# Exploring a nanobody interface with a KilA-N protein

The target is a KilA-N DNA-binding domain-containing protein from unclassified Candidatus Omnitrophota.

Target sequence: MKNRIPQERGKPRTYVIRGQEVMLDRDLAKFYGVSLGVFNTRINRHIDRFPADFMFQLTEEELEYLKRWEPALNKLKFNEKPCVFAEAGLLMLSSILKSKKAVQVSIGIIRVLFKTHK

Starting nanobody, numbered sequentially along the chain: EVQLVESGGGQVETGGSLRLSCQASGSISSLRSMAWFRQRPGKEREFVATIYSSSGSTTYGSSVKGRFTISRDNAKSTVYLQMNSLKPEDTAVYYCYAERPYSNSWGQGTQVTVSS

Predicted complex (target, then binder):
Amino acid sequence: MKNRIPQERGKPRTYVIRGQEVMLDRDLAKFYGVSLGVFNTRINRHIDRFPADFMFQLTEEELEYLKRWEPALNKLKFNEKPCVFAEAGLLMLSSILKSKKAVQVSIGIIRVLFKTHK
Amino acid sequence: EVQLVESGGGQVETGGSLRLSCQASGSISSLRSMAWFRQRPGKEREFVATIYSSSGSTTYGSSVKGRFTISRDNAKSTVYLQMNSLKPEDTAVYYCYAERPYSNSWGQGTQVTVSS
Repeated sequence: MKNRIPQERGKPRTYVIRGQEVMLDRDLAKFYGVSLGVFNTRINRHIDRFPADFMFQLTEEELEYLKRWEPALNKLKFNEKPCVFAEAGLLMLSSILKSKKAVQVSIGIIRVLFKTHK
Repeated sequence: EVQLVESGGGQVETGGSLRLSCQASGSISSLRSMAWFRQRPGKEREFVATIYSSSGSTTYGSSVKGRFTISRDNAKSTVYLQMNSLKPEDTAVYYCYAERPYSNSWGQGTQVTVSS
């Protein structure tokens, strides 16, 4: 039996924001099996690896657009805006998430992205 | 806090061109990105174009791709939007936007009106 990562159709949902395919920080945190707080702490520690074309914070208008696709975002606190990760940011994530589980998740995400671009 | 001042708006006929400028207080090379958004009458503010500080690469909204070009002059702390082949649906207030790691800034906007 072949080991698979992600399982079945386990990749986080992709959106188009600012002309780029992106994934939400909280969906990625869930996919990696860590809390959003832990996820963001790791990103912030390595913020120099995430220029704006890798990862950016949504505007208020962009957040309202995404709420049509992700109703759970309606529970966000005032002024709390998610960050989103473009393809290069997803690849950079693999460099800062180093557990065996995280590596397998990263491999799965990269394979899905590569397949989409072929 | 980055202060952003837009200029270059005005009235132009369909098919015409305009060039918008956005001057930032301080160095734009230290920002993560600069962008243009617009608000059409009765609509929410929407993305137009962005330029990324680290790579110099650009992205565009689908409705303006091929007609608009974003560029920058770091020495003048200025970002430009060259708007060609203008259409009445491009009528909007155009806002400059600047991003730092944990904060962002908006200009006050400049009106562009494209007449039939």

All structures and binding outcomes here are computed predictions rather than measurements.

## 1. S33E+S54T

Binder S33 in CDR1 grazes target A52, and S54 in CDR2 grazes target P51 and D53. Should you expect S33E+S54T to boost binding?

Result: No, expect a large decline. No reliable pose emerges. Glutamate may be too large or too negative near target D53, but the swaps are not tested separately.

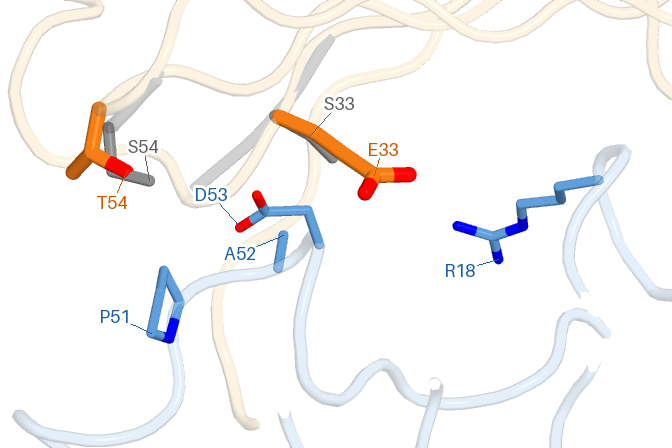
S33E+S54T overlaid on the earlier pose near target A52 and D53, with old side chains gray, new ones orange and target residues blue. Each close-up shows one of several predicted models, with close polar atoms joined by dashes; some don't hold up in repeat predictions, and the text doesn't count them.

## 2. T59Q

Binder T59 in CDR2 hydrogen-bonds to the backbone of target R18 and rests against Q20. How does T59Q affect the favourability of binding?

Result: It is predicted to go up, and the swap is kept. Q59 loses the hydrogen bond but still meets target Q20, perhaps fitting more comfortably with its longer, unbranched stem.

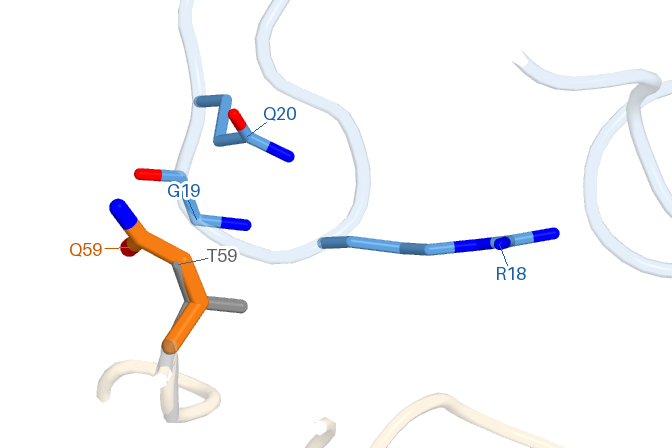
T59Q beside target R18, G19 and Q20.

## 3. Y52L

Binder Y52 in CDR2 hydrogen-bonds to target Q20 and lies against A52 and D53. Does Y52L make the nanobody a weaker binder?

Result: Yes, far weaker in the prediction, with no dependable pose. Leucine lacks a hydroxyl, and its forked shape may suit this partly polar patch poorly.

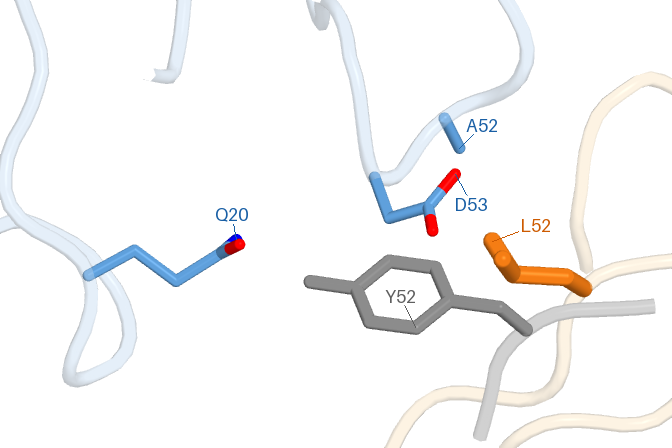
Y52L beside target Q20, A52 and D53.

## 4. Y52T

Y52T replaces the same tyrosine, which contacts target Q20, A52 and D53. Is it true that this would impair recognition?

Result: Not true; predicted recognition improves, and Y52T joins T59Q. T52 sits against target A52 and hydrogen-bonds to the backbone of D53. Binder S55 loses its hydrogen bond to target D53, while binder E99 trades a salt bridge with target R18 for contact with F56. A compact side chain that retains a hydroxyl may allow a closer fit.

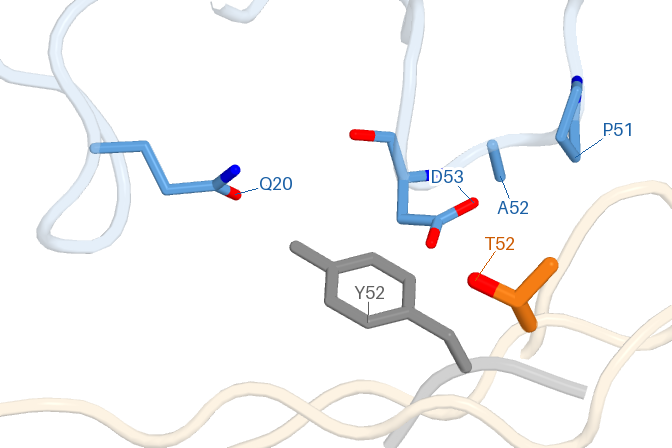
Y52T beside target Q20, A52 and D53.

## 5. R100G+N104L

In the binder's CDR3, R100 brushes target Q57, and N104 brushes target Q57 and F78. How would you characterise the outcome of R100G+N104L?

Result: Greatly impaired binding is predicted. The mutant cannot be placed with confidence. Such light contacts explain little, so the loop's shape may be involved.

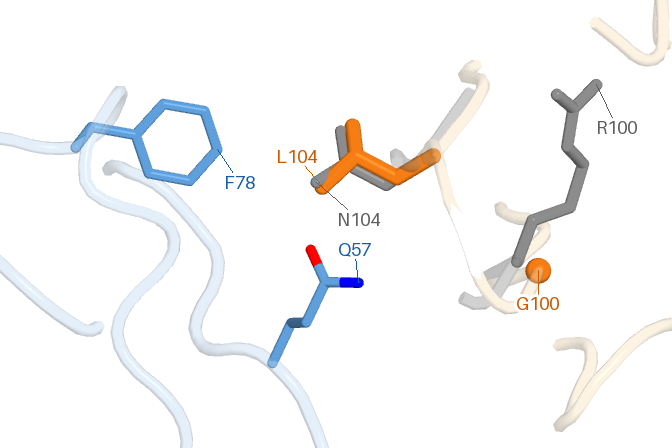
R100G+N104L overlaid on the earlier pose near target Q57 and F78.

## 6. E99Y+S103M

In CDR3, binder E99 presses against target F56 and Q57 and hydrogen-bonds to the latter's backbone, while binder S103 skims Q57. Is E99Y+S103M worse than the best design so far?

Result: Yes, it is predicted to bind far worse, without a convincing pose. Both replacements are bulkier and may crowd the target strand, and glutamate's hydrogen-bond acceptor is gone.

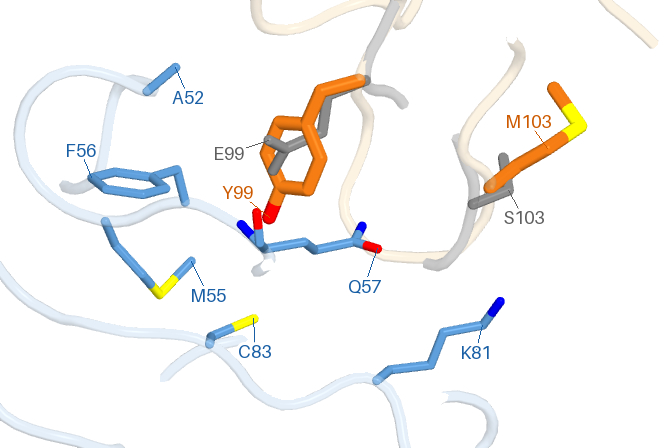
E99Y+S103M overlaid on the earlier pose near target F56, Q57 and K81.

## 7. N104L

Binder N104 lightly touches target Q57 and F78. Should you expect N104L alone to boost binding?

Result: No, expect a steep decline. The pose shifts, and L104 finds no lasting target contact. Leucine is close to asparagine in size, which suggests that the polar amide matters.

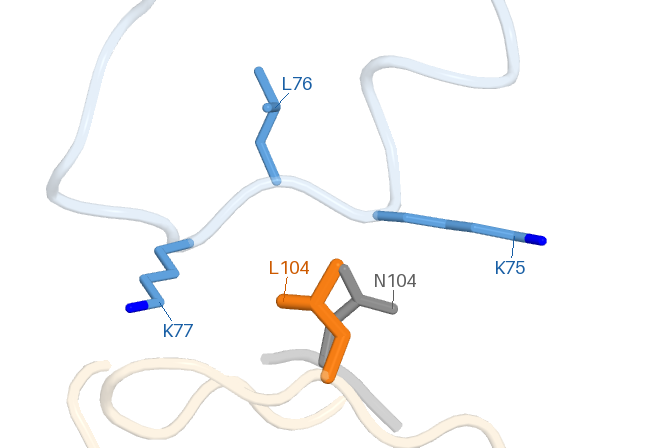
N104L near target K75, L76 and K77, with the old binder overlaid on the new pose.

## 8. S55G+Y102D

Binder S55 in CDR2 now only grazes target D53, while Y102 in CDR3 leans on and hydrogen-bonds to target N44. How does S55G+Y102D affect the favourability of binding?

Result: It goes down sharply in the model, leaving no reliable pose. Losing the aromatic ring, adding a charge or loosening CDR2 could each contribute.

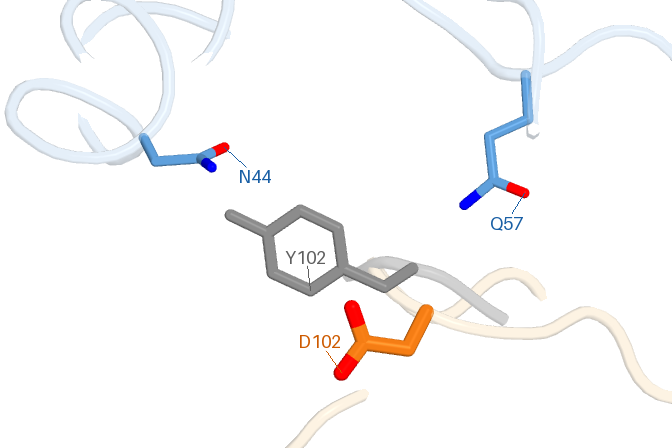
Y102D overlaid on the earlier pose near target N44 and Q57.

## 9. R100G

Binder R100 makes only marginal contact with target Q57. Does R100G alone weaken the binder?

Result: Yes, predicted binding is much weaker, and the pose is uncertain. The contacts do not explain this; glycine may change how this CDR3 sequence bends.

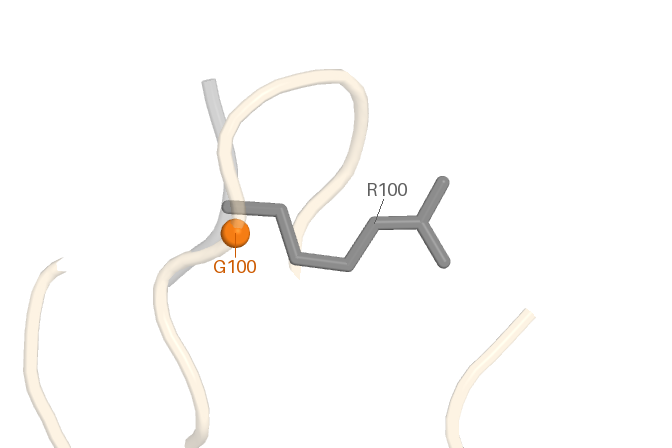
R100G overlaid on the earlier pose, with no target residue near enough to draw.

## 10. E99M

Binder E99 lies along target F56 and Q57, accepting a hydrogen bond from the Q57 backbone. Is it true that E99M would impair recognition?

Result: True, predicted recognition is severely impaired. No trustworthy pose appears. Methionine has similar reach but no carboxylate, so the polar interaction is probably important.

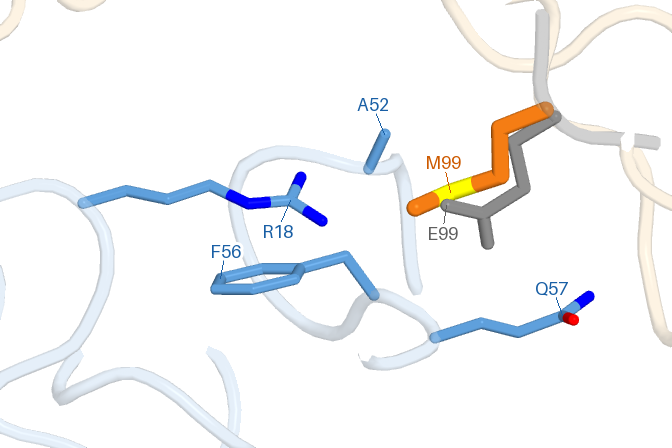
E99M overlaid on the earlier pose near target R18, F56 and Q57.

## 11. Q59T+R100G

Binder Q59 rests on target Q20, and binder R100 skims target Q57. How would you characterise Q59T+R100G, which restores the original threonine?

Result: Heavily impaired binding is predicted. The nanobody docks differently, with its T59 against target P71 and its G100 backbone hydrogen-bonded to target K11. Each swap is also unfavourable alone in the backgrounds tried, so the new contacts probably reflect loss of the earlier fit.

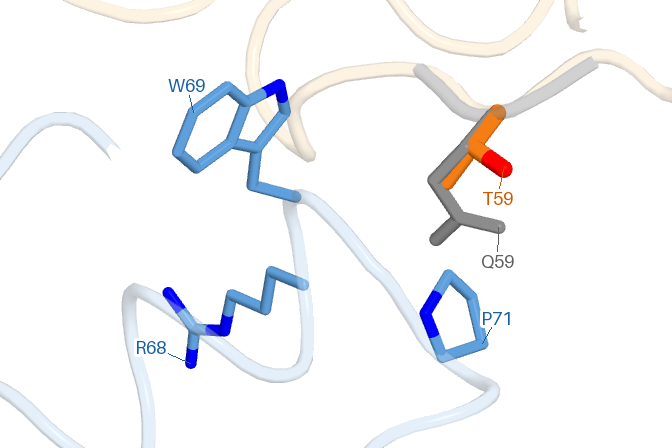
Q59T near target R68, W69 and P71, with the old binder overlaid on the new pose.

## 12. Q59L+Y102Q

Binder Q59 contacts target Q20, and binder Y102 both touches and hydrogen-bonds to target N44. Is Q59L+Y102Q worse than the best design so far?

Result: Yes, modelled binding is far worse, with no settled pose. Leucine may be a poor neighbour for polar Q20, or the tyrosine ring may be missed.

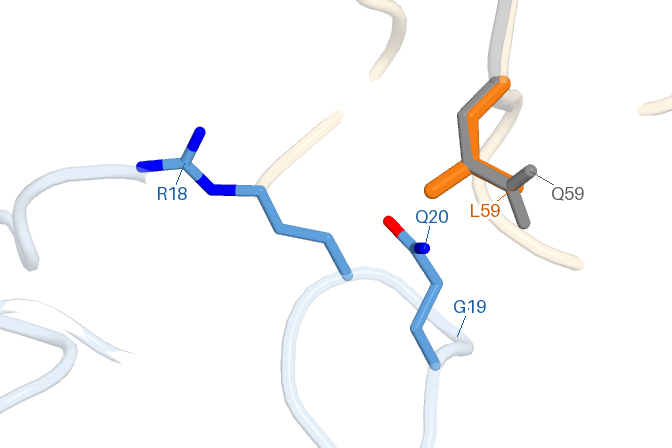
Q59L overlaid on the earlier pose near target R18, G19 and Q20.

## 13. S54R+N104L

Binder S54 just reaches target P51, and binder N104 brushes target Q57 and F78. Should you expect S54R+N104L to boost binding?

Result: No, expect a large decline. There is no dependable pose. N104L is already damaging alone, so this shows only that S54R does not rescue it.

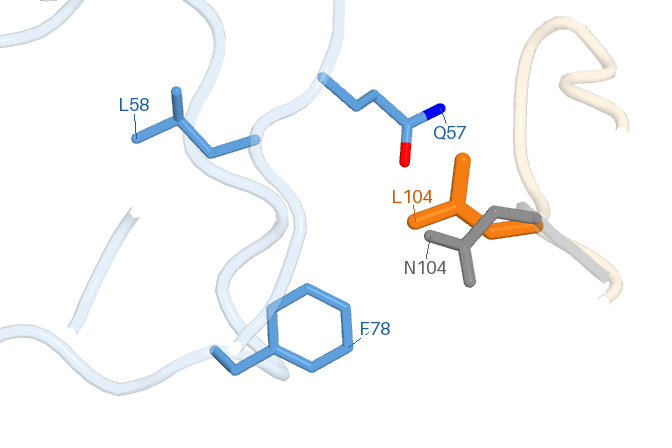
N104L overlaid on the earlier pose near target Q57, L58 and F78.

## 14. R32Y+N104G

Binder R32 in CDR1 hydrogen-bonds to the backbones of target F50 and M55 and lies against A52. Binder N104 grazes target Q57 and F78. How does R32Y+N104G affect the favourability of binding?

Result: It is predicted to fall steeply, and no clear pose remains. Tyrosine probably cannot bridge two backbone carbonyls as arginine does, though the glycine may also contribute.

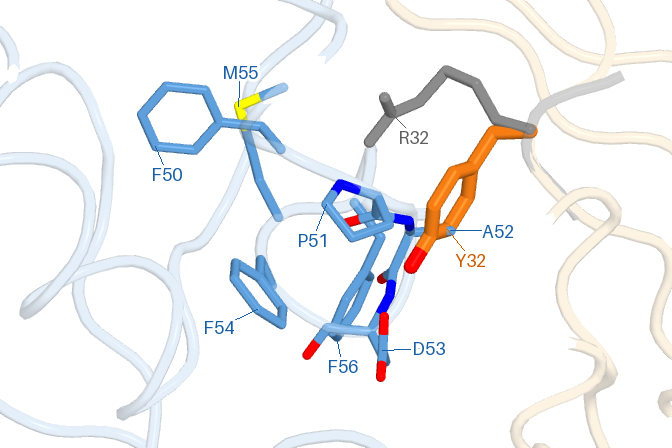
R32Y overlaid on the earlier pose near target F50, A52 and M55.

## 15. S103Y+N104V

Binder S103 and N104 both skim target Q57, with N104 also just reaching target F78. Does S103Y+N104V weaken the binder?

Result: Yes, it is expected to be far weaker. No placement is convincing. Replacing two small polar residues with more hydrophobic ones may distort the loop beside target Q57.

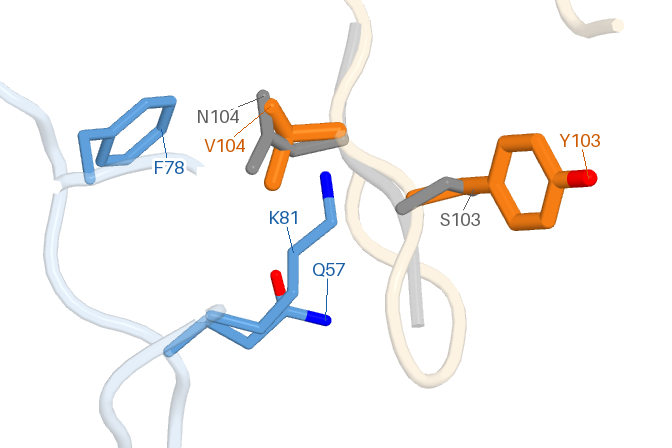
S103Y+N104V overlaid on the earlier pose near target Q57, F78 and K81.

## 16. R100G+P101F

Binder R100 brushes target Q57, while its CDR3 neighbour P101 has no consistent target contact. Is it true that R100G+P101F would impair recognition?

Result: Not true; predicted recognition improves, and both swaps are carried forward. F101 settles against target I47, a hydrophobic helix residue. G100 makes no lasting contact, and binder Y102 stops leaning on target N44.

Since R100G alone fares badly, P101F accounts for the reversal, plausibly through its new hydrophobic contact. Glycine may help the ring reach I47, but P101F is never tested without it.

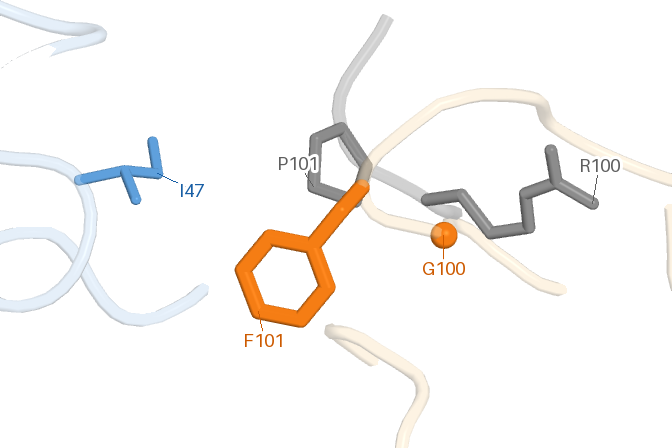
R100G+P101F beside target I47.

## 17. S33G

Binder S33 lightly touches target A52. How would you characterise the outcome of S33G?

Result: Greatly impaired binding is predicted. G33 still grazes A52, and binder R32 even gains contacts with target I47 and P51, plus a backbone-to-backbone hydrogen bond with A52. These contacts do not explain the decline; extra flexibility in CDR1 is one possibility.

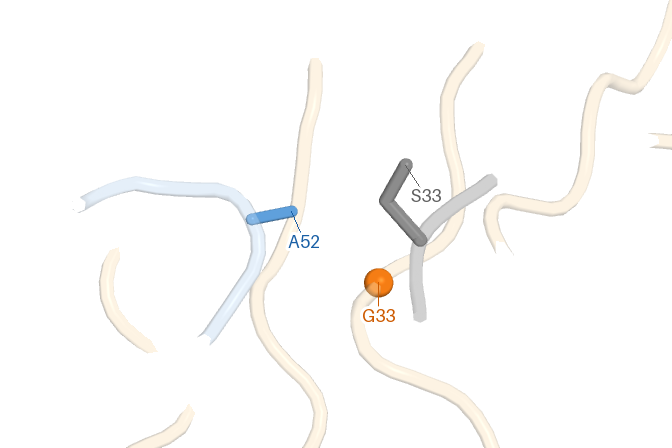
S33G beside target A52.

## 18. S54Y

Binder S54 sits at the edge of target P51. Is S54Y worse than the best design so far?

Result: Yes, it is predicted to bind far worse, with no reliable pose. There may be too little room for a large ring beside this target loop.

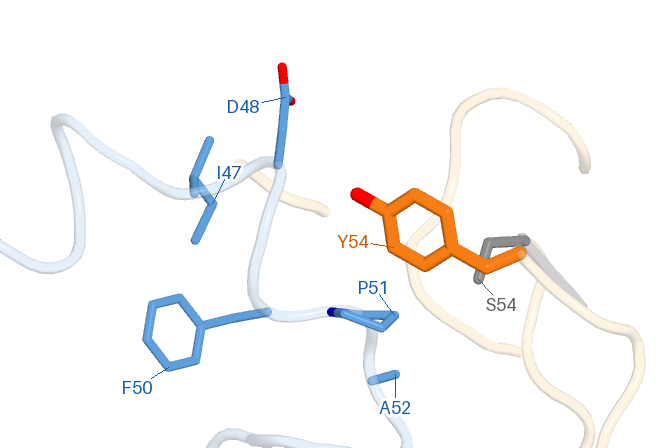
S54Y overlaid on the earlier pose near target I47, D48 and P51.

## 19. R32H

Binder R32 hydrogen-bonds to the target backbone at F50 and M55 and rests on A52. Should you expect R32H to boost binding?

Result: No, expect a severe decline. The mutant has no convincing pose. Histidine is shorter and usually neutral, so it probably cannot reproduce arginine's two hydrogen bonds.

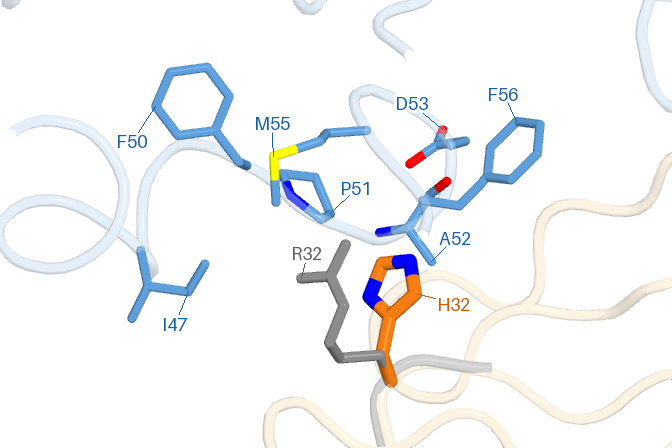
R32H overlaid on the earlier pose near target F50, A52 and M55.

## The final design and what the target wants

The best design overall carries Y52T+T59Q+R100G+P101F. It has a confidently modelled interface and is predicted to bind far better than the starting nanobody.

Final sequence: EVQLVESGGGQVETGGSLRLSCQASGSISSLRSMAWFRQRPGKEREFVATITSSSGSTQYGSSVKGRFTISRDNAKSTVYLQMNSLKPEDTAVYYCYAEGFYSNSWGQGTQVTVSS

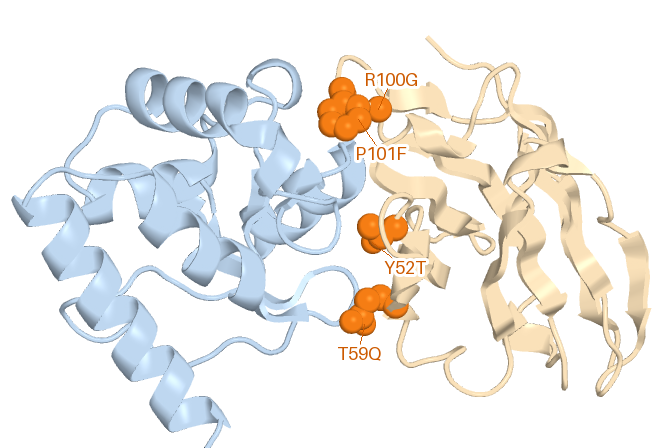
The final complex, with the target pale blue, the binder pale orange and side chains that differ from the start as orange spheres.

The predictions favour long polar side chains that reach the target's backbone: arginine at binder position 32 for target F50 and M55, and glutamate at 99 for target Q57. In CDR2 they favour compact threonine at 52, against target A52 and D53, and glutamine at 59, against target Q20. In CDR3 they favour phenylalanine at 101 on target I47, paired with glycine at 100, and asparagine at 104, which hydrogen-bonds to target Q57 in the final model.

The framework also makes contacts, although no mutant tests them. Binder F37, Y97 and W106 gather around target T59, and binder F47 meets target R18. Binder E44 and R45 form salt bridges with target R68 and E61, respectively.

The predictions argue against replacing binder R32 or E99, placing leucine at 52 or 104, putting tyrosine at 54, or introducing glycine alone at 33 or 100. They also favour caution at lightly touching positions, and judging neighbouring loop swaps together.